Engineer: The target is large ribosomal subunit protein bL27c: MAHKKGSGSTKNGRDSRSKRLGIKKYGGQTVKSGNIIIRQRGMKFKAGLNTKSGKDDTLFATANGIVFFKKRKNKPTTVDIILS

The starting antibody Fv, numbered sequentially along each chain, is: VH: QVQLVQSGAEVKKPGSSVKVSCKASGGTSRGFVIGWVRQAPGQGLEWVGSVLPVPNYANYARKFQGRVTITADKSSNIAYMELTSLRFEDTAVYYCARIKFSIDGGLLFYNHFSMEVWGQGTTVTVSS VL: QSALTQPPSASGSPGQSVTISCTGTYNDDEYENSVSWYQQHAGKVPKLMIFEDSKRPSGVPDRFSGSKSGNTASLTVSGLQAEDEADYYCSSSDDDTFGLVFGGGTKLTVL

Predicted starting complex, target first:
């Protein structure tokens, strides 16, 4: 196996260090459409109002506004963008 | 410090409407969300509703859905609560209050809140 | 819509502790609840005493404490003083509307 493919691009993206996971926009922060709110693996947070999940479970704002959260029992917290 | 000053008492007939105002003044009044609570004579507190500044996001109590409209005028820092099709049981003191959202771990939760600064109340009397 | 049950009255002598309960008939299986307590003296506006189950706003004496276990929240007033005589209301989140629901209130009498 091989091989070195990885070595040719040994700055390999599998490390994920250049795309650190976590909350990128906290509650009360202003966002614009397209801003990343949360980088995550799996649905630790769920997309809600004015948000969408991307192919890698990243949550993005789909409108300009303020980041709010909705706390759920035994289910992922939902991320909403509330227009200001 | 924020102060909330409400419009004066109103006497209304059944079937009519009332619109109560709540002006925020002092301190930083921009960006405040105002909630509404009423209290009928000799009774307890009852949630009426609030509106976050997201289109169609209102948390009106079920018994008021279809009869209440809560709005805010950001340019004047005045919130309004309008209640239509008034009935005798709508006689109450109507309070506005500033909503304080829960914060946990840097996360602001809009489905967890309390009411920290209260207006003086507006008495609405529905009589024929 | 959820209902919160409080005893209609409670009493204690100066210096004693009194606990007022607040029990929900519908625990939120979907959303976590957040309990607040309000004090209202006769003829006055309500005042926030406890938020987020147990936190006190600035200016509220530490003899007011809140707790929550399971389906029941409690407000404890220790070192009872005459000025503590008032109506006390609990509130919690309403799953249905994301607004609030209040308990029926407890009249606290200081003997």
């Amino acid at each position: 196996m091989a091989h070195k493919k990885g070595s040719g691009s040994t700055k390999n993206g599998r490390d994920s260090r250049s795309k650190r996971l976590g909350i990128k926009k906290y509650g009360g922060q202003t966002v614009k459409s397209g801003n990343i709110i949360i980088r995550q693996r799996g649905m630790k947070f769920k997309a809600g109002l004015n948000t969408k999940s991307g192919k890698d479970d990243t949550l993005f704002a789909t409108a300009n506004g303020i980041v709010f959260f909705k706390k759920r029992k035994n289910k992922p917290t939902t991320v909403d963008i509330i227009l200001s | 410090q924020v102060q909330l000053v409400q419009s004066g008492a109103e006497v209304k007939k059944p079937g009519s409407s009332v619109k109560v105002s709540c002006k925020a003044s002092g301190g930083t009044s921009r960006g405040f969300v105002i909630g509404w609570v009423r209290q009928a004579p000799g009774q307890g507190l009852e949630w009426v509703g609030s509106v976050l500044p997201v289109p169609n996001y209102a948390n009106y109590a079920r018994k008021f859905q279809g009869r209440v409209t809560i709005t805010a005028d950001k340019s004047s820092n005045i919130a309004y609560m309008e209640l239509t099709s008034l009935r005798f049981e709508d006689t109450a003191v109507y309070y506005c209050a500033r909503i304080k959202f829960s914060i946990d771990g840097g996360l602001l939760f809009y489905n967890h809140f309390s009411m920290e600064v209260w207006g003086q109340g507006t008495t609405v009397t529905v009589s024929s | 819509q959820s209902a919160l049950t409080q005893p209609p009255s409670a009493s204690g002598s100066p210096g004693q502790s009194v606990t007022i309960s607040c029990t929900g008939t519908y625990n939120d299986d979907e959303y976590e609840n957040s309990v607040s307590w309000y004090q209202q003296h006769a003829g006055k506006v309500p005042k926030l005493m406890i938020f987020e189950d147990s936190k006190r706003p600035s200016g509220v004496p530490d003899r007011f404490s809140g707790s929550k276990s399971g389906n029941t929240a409690s407000l404890t007033v220790s070192g009872l003083q005459a000025e503590d005589e008032a109506d006390y209301y609990c509130s919690s989140s309403d799953d249905d509307t994301f607004g609030l629901v209040f308990g029926g209130g407890t009249k606290l009498t200081v003997l």

Analyst: All structures and binding effects here are model predictions, and experiments might show otherwise.

Engineer: Tell me whether heavy-chain P to V at position 55, Y to I at 110 and H to Q at 112 affect binding.

Analyst: They seem to: predicted binding improves, making this the working design. In CDR-H2, P55 only grazes target L83, whereas V55 packs against target I66 and S84. In CDR-H3, I110 gives up tyrosine's hydrogen bond to target D80 but still touches target F68 and K70 and bonds to F69's backbone. Q112, like histidine, rests against target K71. Better hydrophobic packing may explain the gain, though no replacement is isolated.

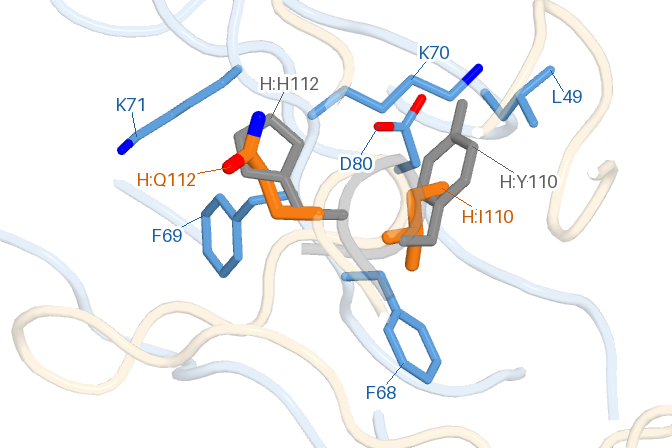
Heavy-chain Y to I at 110 and H to Q at 112 near target F68, F69, K70, K71 and D80, with old side chains gray, new ones orange and target residues blue. Each close-up shows one of several predicted models, with close polar atoms joined by dashes; some don't hold up in repeat predictions, and the text doesn't count them.

Engineer: Could light-chain D to N at position 95 cost the binder some grip?

Analyst: Yes, the predicted grip loosens, so D95 stays. This CDR-L3 aspartate brushes target K70, while asparagine makes no lasting contact. Removing a negative charge near a lysine may weaken their attraction.

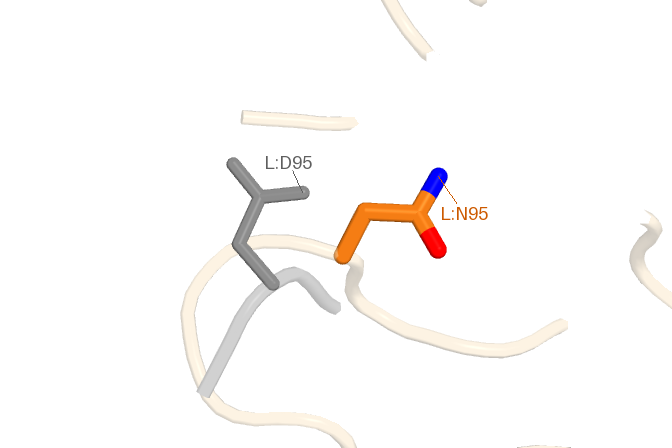
Light-chain D to N at 95, with no target residue close enough to draw.

Engineer: Can heavy-chain R to N at position 30 out-bind the working design?

Analyst: No, the prediction is roughly a tie, and the working design stands. Neither side chain at this CDR-H1 position settles against the target.

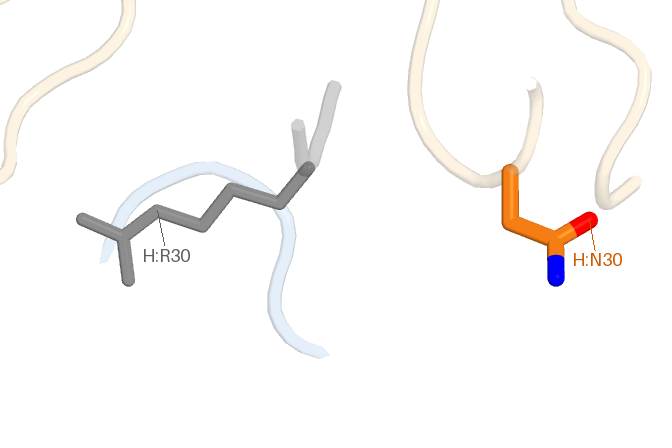
Heavy-chain R to N at 30, with the old binder overlaid on the new pose and no target residue close enough to draw.

Engineer: Does binding change with heavy-chain R to N at position 30, G to A at 31 and S to A at 114?

Analyst: Predicted binding improves greatly, and all three enter the working design. Positions 30 and 31 go from idle to engaged: N30 hydrogen-bonds to target T30 and G28's backbone and packs against target G28 and I66, while A31's methyl meets target F68. Position 114, in CDR-H3, stays clear of the target. Since N30 alone makes no difference, one or both alanines appear necessary, perhaps to seat the loops.

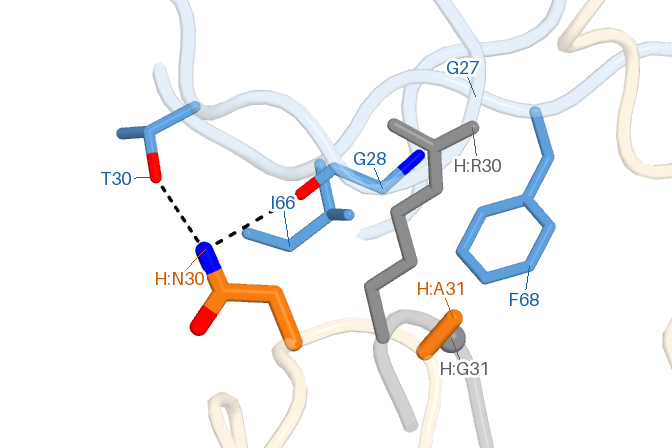
Heavy-chain R to N at 30 and G to A at 31 near target G28, T30, I66 and F68.

Engineer: Might heavy-chain L to R at position 52 and L to K at 107, with light-chain D to E at 28, loosen the grip?

Analyst: Yes, the modelled grip loosens, and none is kept. Heavy-chain R52 trades leucine's packing on target F68 and I82 for a hydrogen bond to target L83's backbone. Heavy-chain K107 still touches target F45 and F69 and adds I23, but brings charge to a greasy patch. In CDR-L1, E28 loses aspartate's hydrogen bond with target K73. Any of these could contribute.

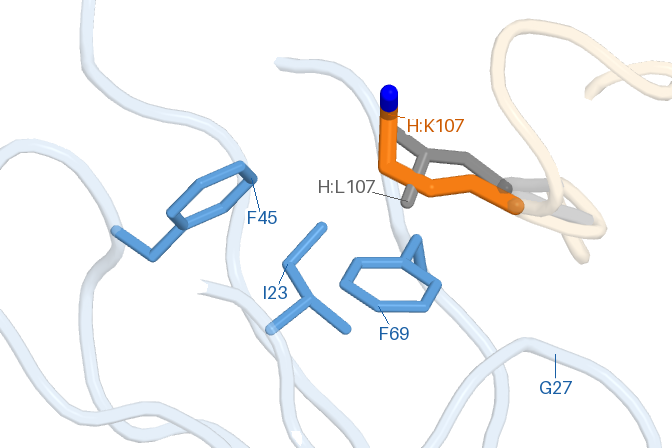
Heavy-chain L to K at 107 near target I23, F45 and F69.

Engineer: Can heavy-chain Y to S at position 57 beat the working design?

Analyst: No, it falls far short in the prediction, so Y57 stays. This CDR-H2 ring lies against target I82 and L83, while serine holds neither. Heavy-chain N30 also loses its hydrogen bonds, suggesting that the ring steadies the wider interface.

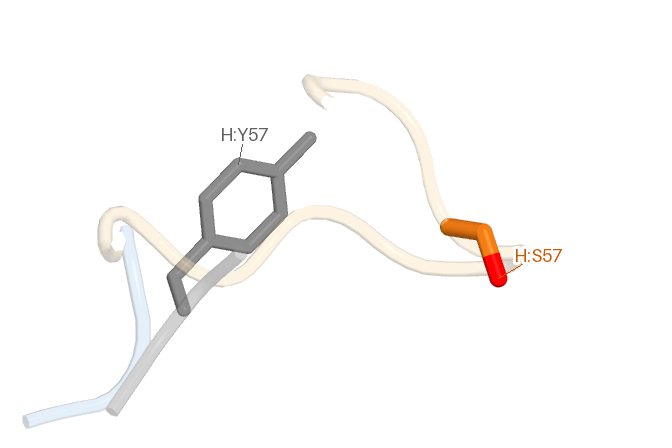
Heavy-chain Y to S at 57, with the old binder overlaid on the new pose and no target residue close enough to draw.

Engineer: Tell me whether heavy-chain Y to F at position 57 and F to P at 109, with light-chain Y to L at 31, affect binding.

Analyst: Predicted binding weakens sharply, so the working design is unchanged. Heavy-chain F57 loses hold of target I82 and L83. Heavy-chain F109 spans target F69, K70, K71 and T77, but proline reaches only K71. Light-chain L31 keeps target K70 and loses R72. Heavy-chain L108's backbone bond to target F69 also disappears, possibly because the neighboring proline distorts the loop.

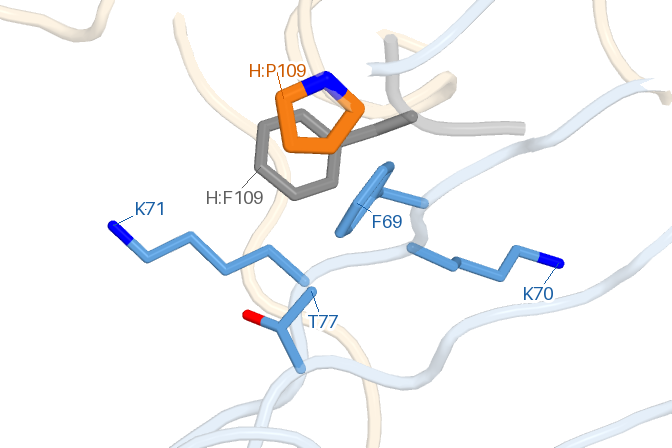
Heavy-chain F to P at 109 near target F69, K70, K71 and T77.

Engineer: Could heavy-chain L to R at position 107, with light-chain D to E at 29 and E to D at 32, cost some grip?

Analyst: Yes, the computed grip slackens, and they are dropped. Heavy-chain R107 adds target I23 to leucine's F45 and F69, again placing charge among hydrophobic residues. Light-chain position 29 skims target K73 either way. Light-chain D32 keeps the backbone bond to target K71 but shifts its packing from K73 to R72. The cause isn't isolated.

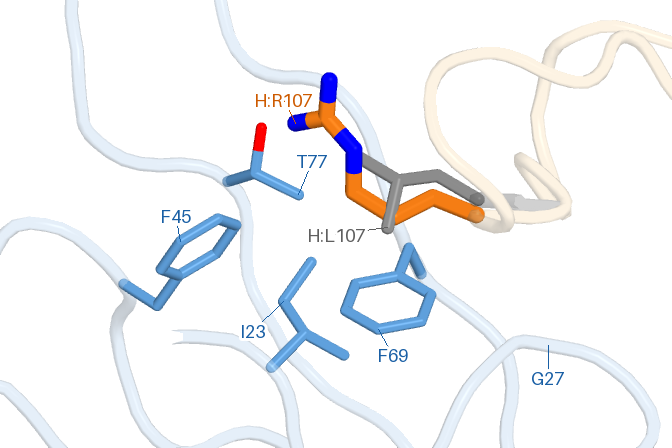
Heavy-chain L to R at 107 near target I23, F45 and F69.

Engineer: Can a variant with heavy-chain Y to F at position 57, G to K at 105 and L to E at 108 out-bind the working design?

Analyst: No, it is predicted to fall far short and is set aside. F57 retains target I82 but not L83, and K105, like glycine, only grazes target Y26. E108 gains a hydrogen bond to target G28's backbone but loses leucine's packing on target F68. A carboxylate probably suits that aromatic surface poorly, though the other replacements may share the blame.

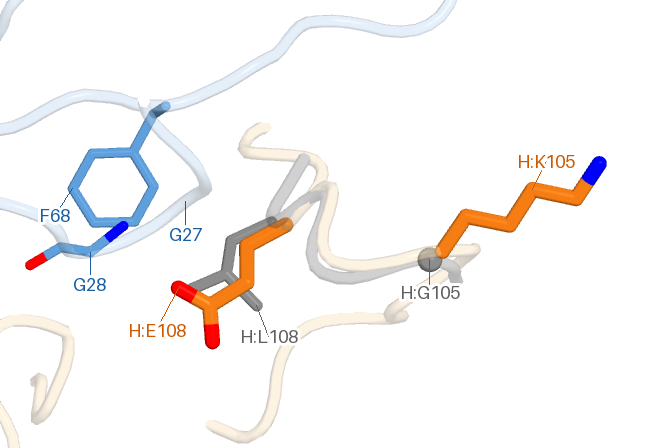
Heavy-chain L to E at 108 and G to K at 105, with target G27, G28 and F68.

Engineer: Do heavy-chain Y to H at position 57 and L to P at 108, with light-chain F to V at 98, affect binding?

Analyst: Predicted binding is much weaker, so none carries forward. The variant has no reliable pose, leaving its contacts unknown. In the working design, heavy-chain Y57 covers target I82 and L83, while heavy-chain L108 and light-chain F98 touch target F68. Proline lacks an amide hydrogen and might disrupt position 108's backbone pairing with target F69.

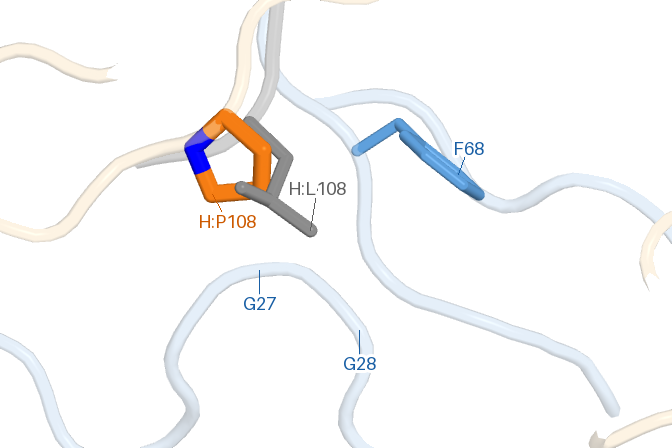
Heavy-chain L to P at 108, with target G27, G28 and F68.

Engineer: Could heavy-chain L to W at position 107, F to R at 109 and I to V at 110 loosen the grip?

Analyst: Yes, the predicted grip loosens greatly, and the working design holds. W107 extends leucine's contacts to target I23 and Y26, but neighboring heavy-chain G106 loses its backbone bond to target G27. R109 loses target K70 and T77 and brings positive charge beside lysines. V110 keeps isoleucine's contacts. Crowding or repulsion could be responsible.

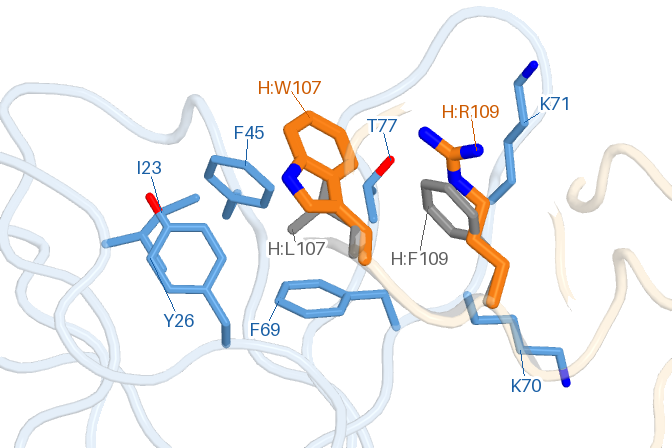
Heavy-chain L to W at 107 and F to R at 109 near target Y26, F45, F69, K70 and K71.

Engineer: Can heavy-chain F to L at position 101 outdo the working design?

Analyst: Yes, it is predicted to, and L101 joins the working design. Both side chains at this CDR-H3 position pack against target F68, and heavy-chain A31 actually loses its contact there. The contacts don't explain the gain; the smaller leucine may simply fit more comfortably.

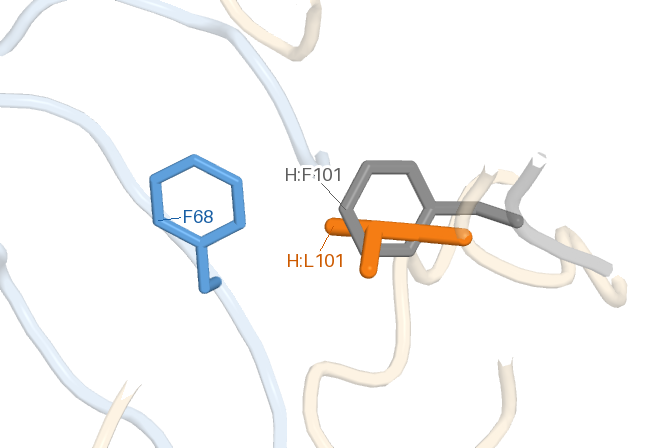
Heavy-chain F to L at 101 beside target F68.

Engineer: Tell me whether heavy-chain S to A at position 102 and I to D at 103, with light-chain D to N at 95, affect binding.

Analyst: They don't appear to: predicted binding is about level, and they aren't adopted. Neither CDR-H3 position engages the target before or after. Light-chain position 95 now bonds to target K70 through its backbone, which asparagine preserves. That may be why the replacement seems tolerable here, unless its companions offset a cost.

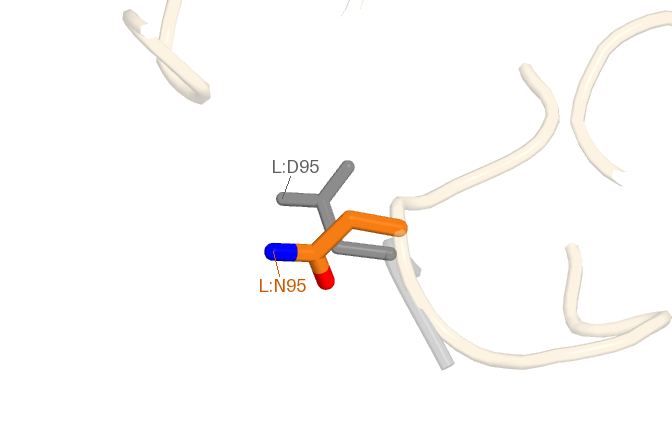
Light-chain D to N at 95, with no target residue near enough to show.

Engineer: Could heavy-chain I to F at position 110 cost the binder some grip?

Analyst: Yes, a great deal in the prediction, so I110 stays. Phenylalanine keeps the packing on target F68 and K70 and the backbone bond to F69, and also reaches target D80. It may press a bulky ring against that carboxylate without the hydrogen bond the original tyrosine offers.

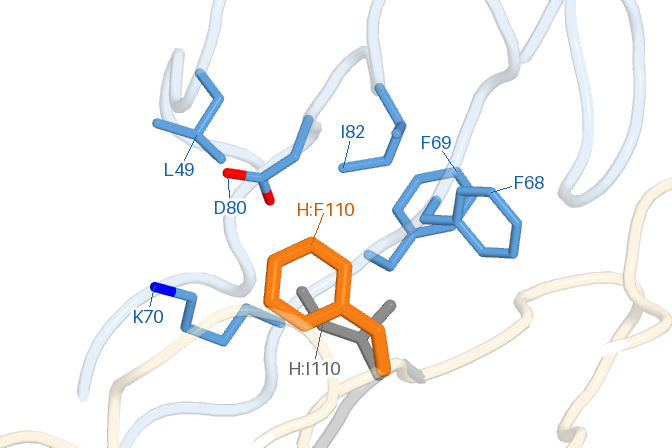
Heavy-chain I to F at 110 near target F68, F69, K70 and D80.

Engineer: Can heavy-chain S to D at position 29, V to A at 54 and Y to S at 57 together out-bind the working design?

Analyst: No, they fall short in the prediction and are discarded. Position 29 stays off the target. V54 packs against target I66 and Y57 against target I82, while their smaller successors only skim those residues, probably leaving this hydrophobic surface poorly covered.

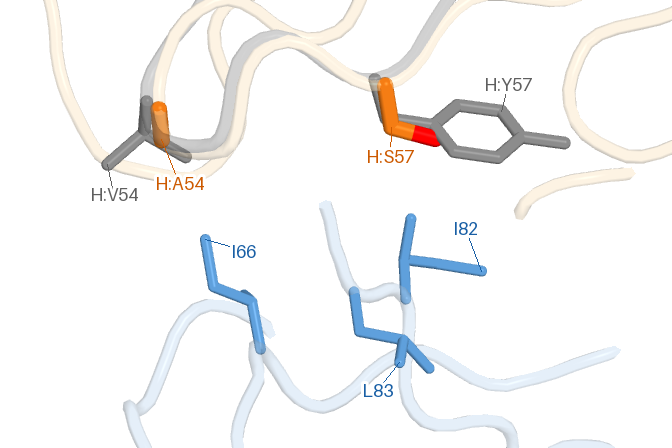
Heavy-chain Y to S at 57 and V to A at 54 near target I66, I82 and L83.

Engineer: Does heavy-chain Y to S at position 57 alone affect the present working design?

Analyst: Yes, predicted binding drops steeply, and Y57 remains. Packing on target I82 fades to a glancing touch. No other contact is lost this time, which suggests the tyrosine matters in its own right.

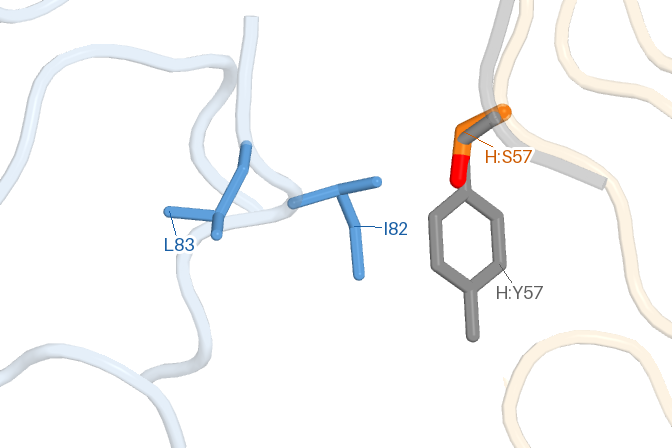
Heavy-chain Y to S at 57 near target I82 and L83.

Engineer: Might heavy-chain L to Y at position 101, G to S at 105 and I to Q at 110 loosen the grip?

Analyst: Yes, the modelled grip weakens, so they are left out. Y101 still touches target F68, while S105 loses glycine's faint contact with target Y26. Q110 adds hydrogen bonds to target D80 and F69's backbone, but heavy-chain N30 loses target G28 and I66. Polar gains at one spot may not repay losses elsewhere.

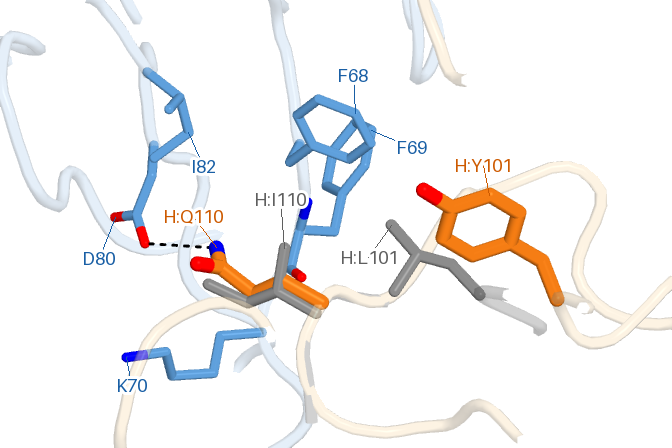
Heavy-chain I to Q at 110 and L to Y at 101 near target F68, F69, K70 and D80.

Engineer: Can a step with heavy-chain Y to S at position 57, I to V at 99 and E to D at 116 beat the working design?

Analyst: No, predicted binding falls far short, and the working design stands. Positions 99 and 116, in CDR-H3, have no steady target contact either way. S57 merely brushes target I82 and L83, and heavy-chain N30 again loses target G28 and I66. The serine, costly by itself, is the likeliest cause.

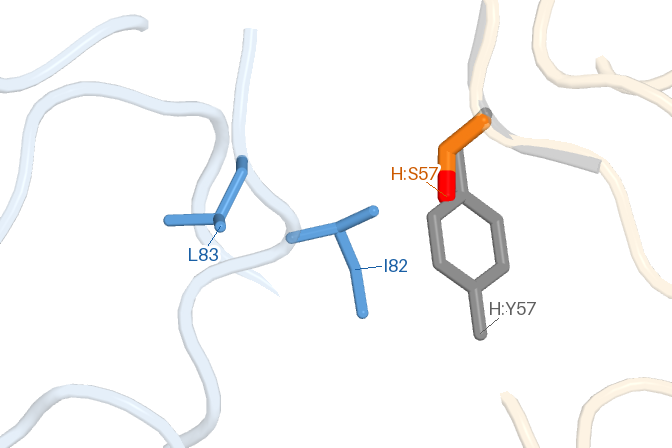
Heavy-chain Y to S at 57, with target I82 and L83.

Engineer: Which design comes out best overall?

Analyst: The working design completed by F to L at position 101. It carries heavy-chain N30, A31, V55, L101, I110, Q112 and A114, with the light chain unchanged. It is predicted to bind far better than the start, with a confidently modelled interface: VH: QVQLVQSGAEVKKPGSSVKVSCKASGGTSNAFVIGWVRQAPGQGLEWVGSVLPVVNYANYARKFQGRVTITADKSSNIAYMELTSLRFEDTAVYYCARIKLSIDGGLLFINQFAMEVWGQGTTVTVSS VL: QSALTQPPSASGSPGQSVTISCTGTYNDDEYENSVSWYQQHAGKVPKLMIFEDSKRPSGVPDRFSGSKSGNTASLTVSGLQAEDEADYYCSSSDDDTFGLVFGGGTKLTVL

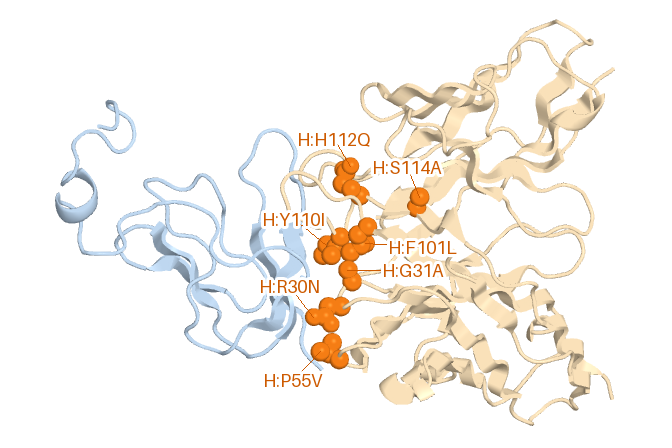
The whole final complex, target pale blue and binder pale orange, with side chains that differ from the start as orange spheres.

Engineer: What does this target want from a binder?

Analyst: The predictions favor hydrophobic cover over target I66, F68, I82 and L83, supplied by heavy-chain L52, V54, V55, Y57 and L101, with N30 hydrogen-bonding to target G28 alongside. They favor backbone pairing from heavy-chain G106, L108 and I110 to target G27 and F69, with nonpolar L107 and aromatic F109 packed around F69. The target's basic stretch from K70 to K73 suits heavy-chain N111 and Q112 and light-chain D28, E30, Y31, E32 and D95.

Single replacements give the clearest guidance: keep heavy-chain Y57 rather than serine, prefer leucine at 101 and isoleucine at 110 to phenylalanine, and retain light-chain D95. Combined steps argue more tentatively against charge at heavy-chain 52 and 107 to 109, and against proline at 108 or 109. Extra contacts alone do not ensure better predicted binding.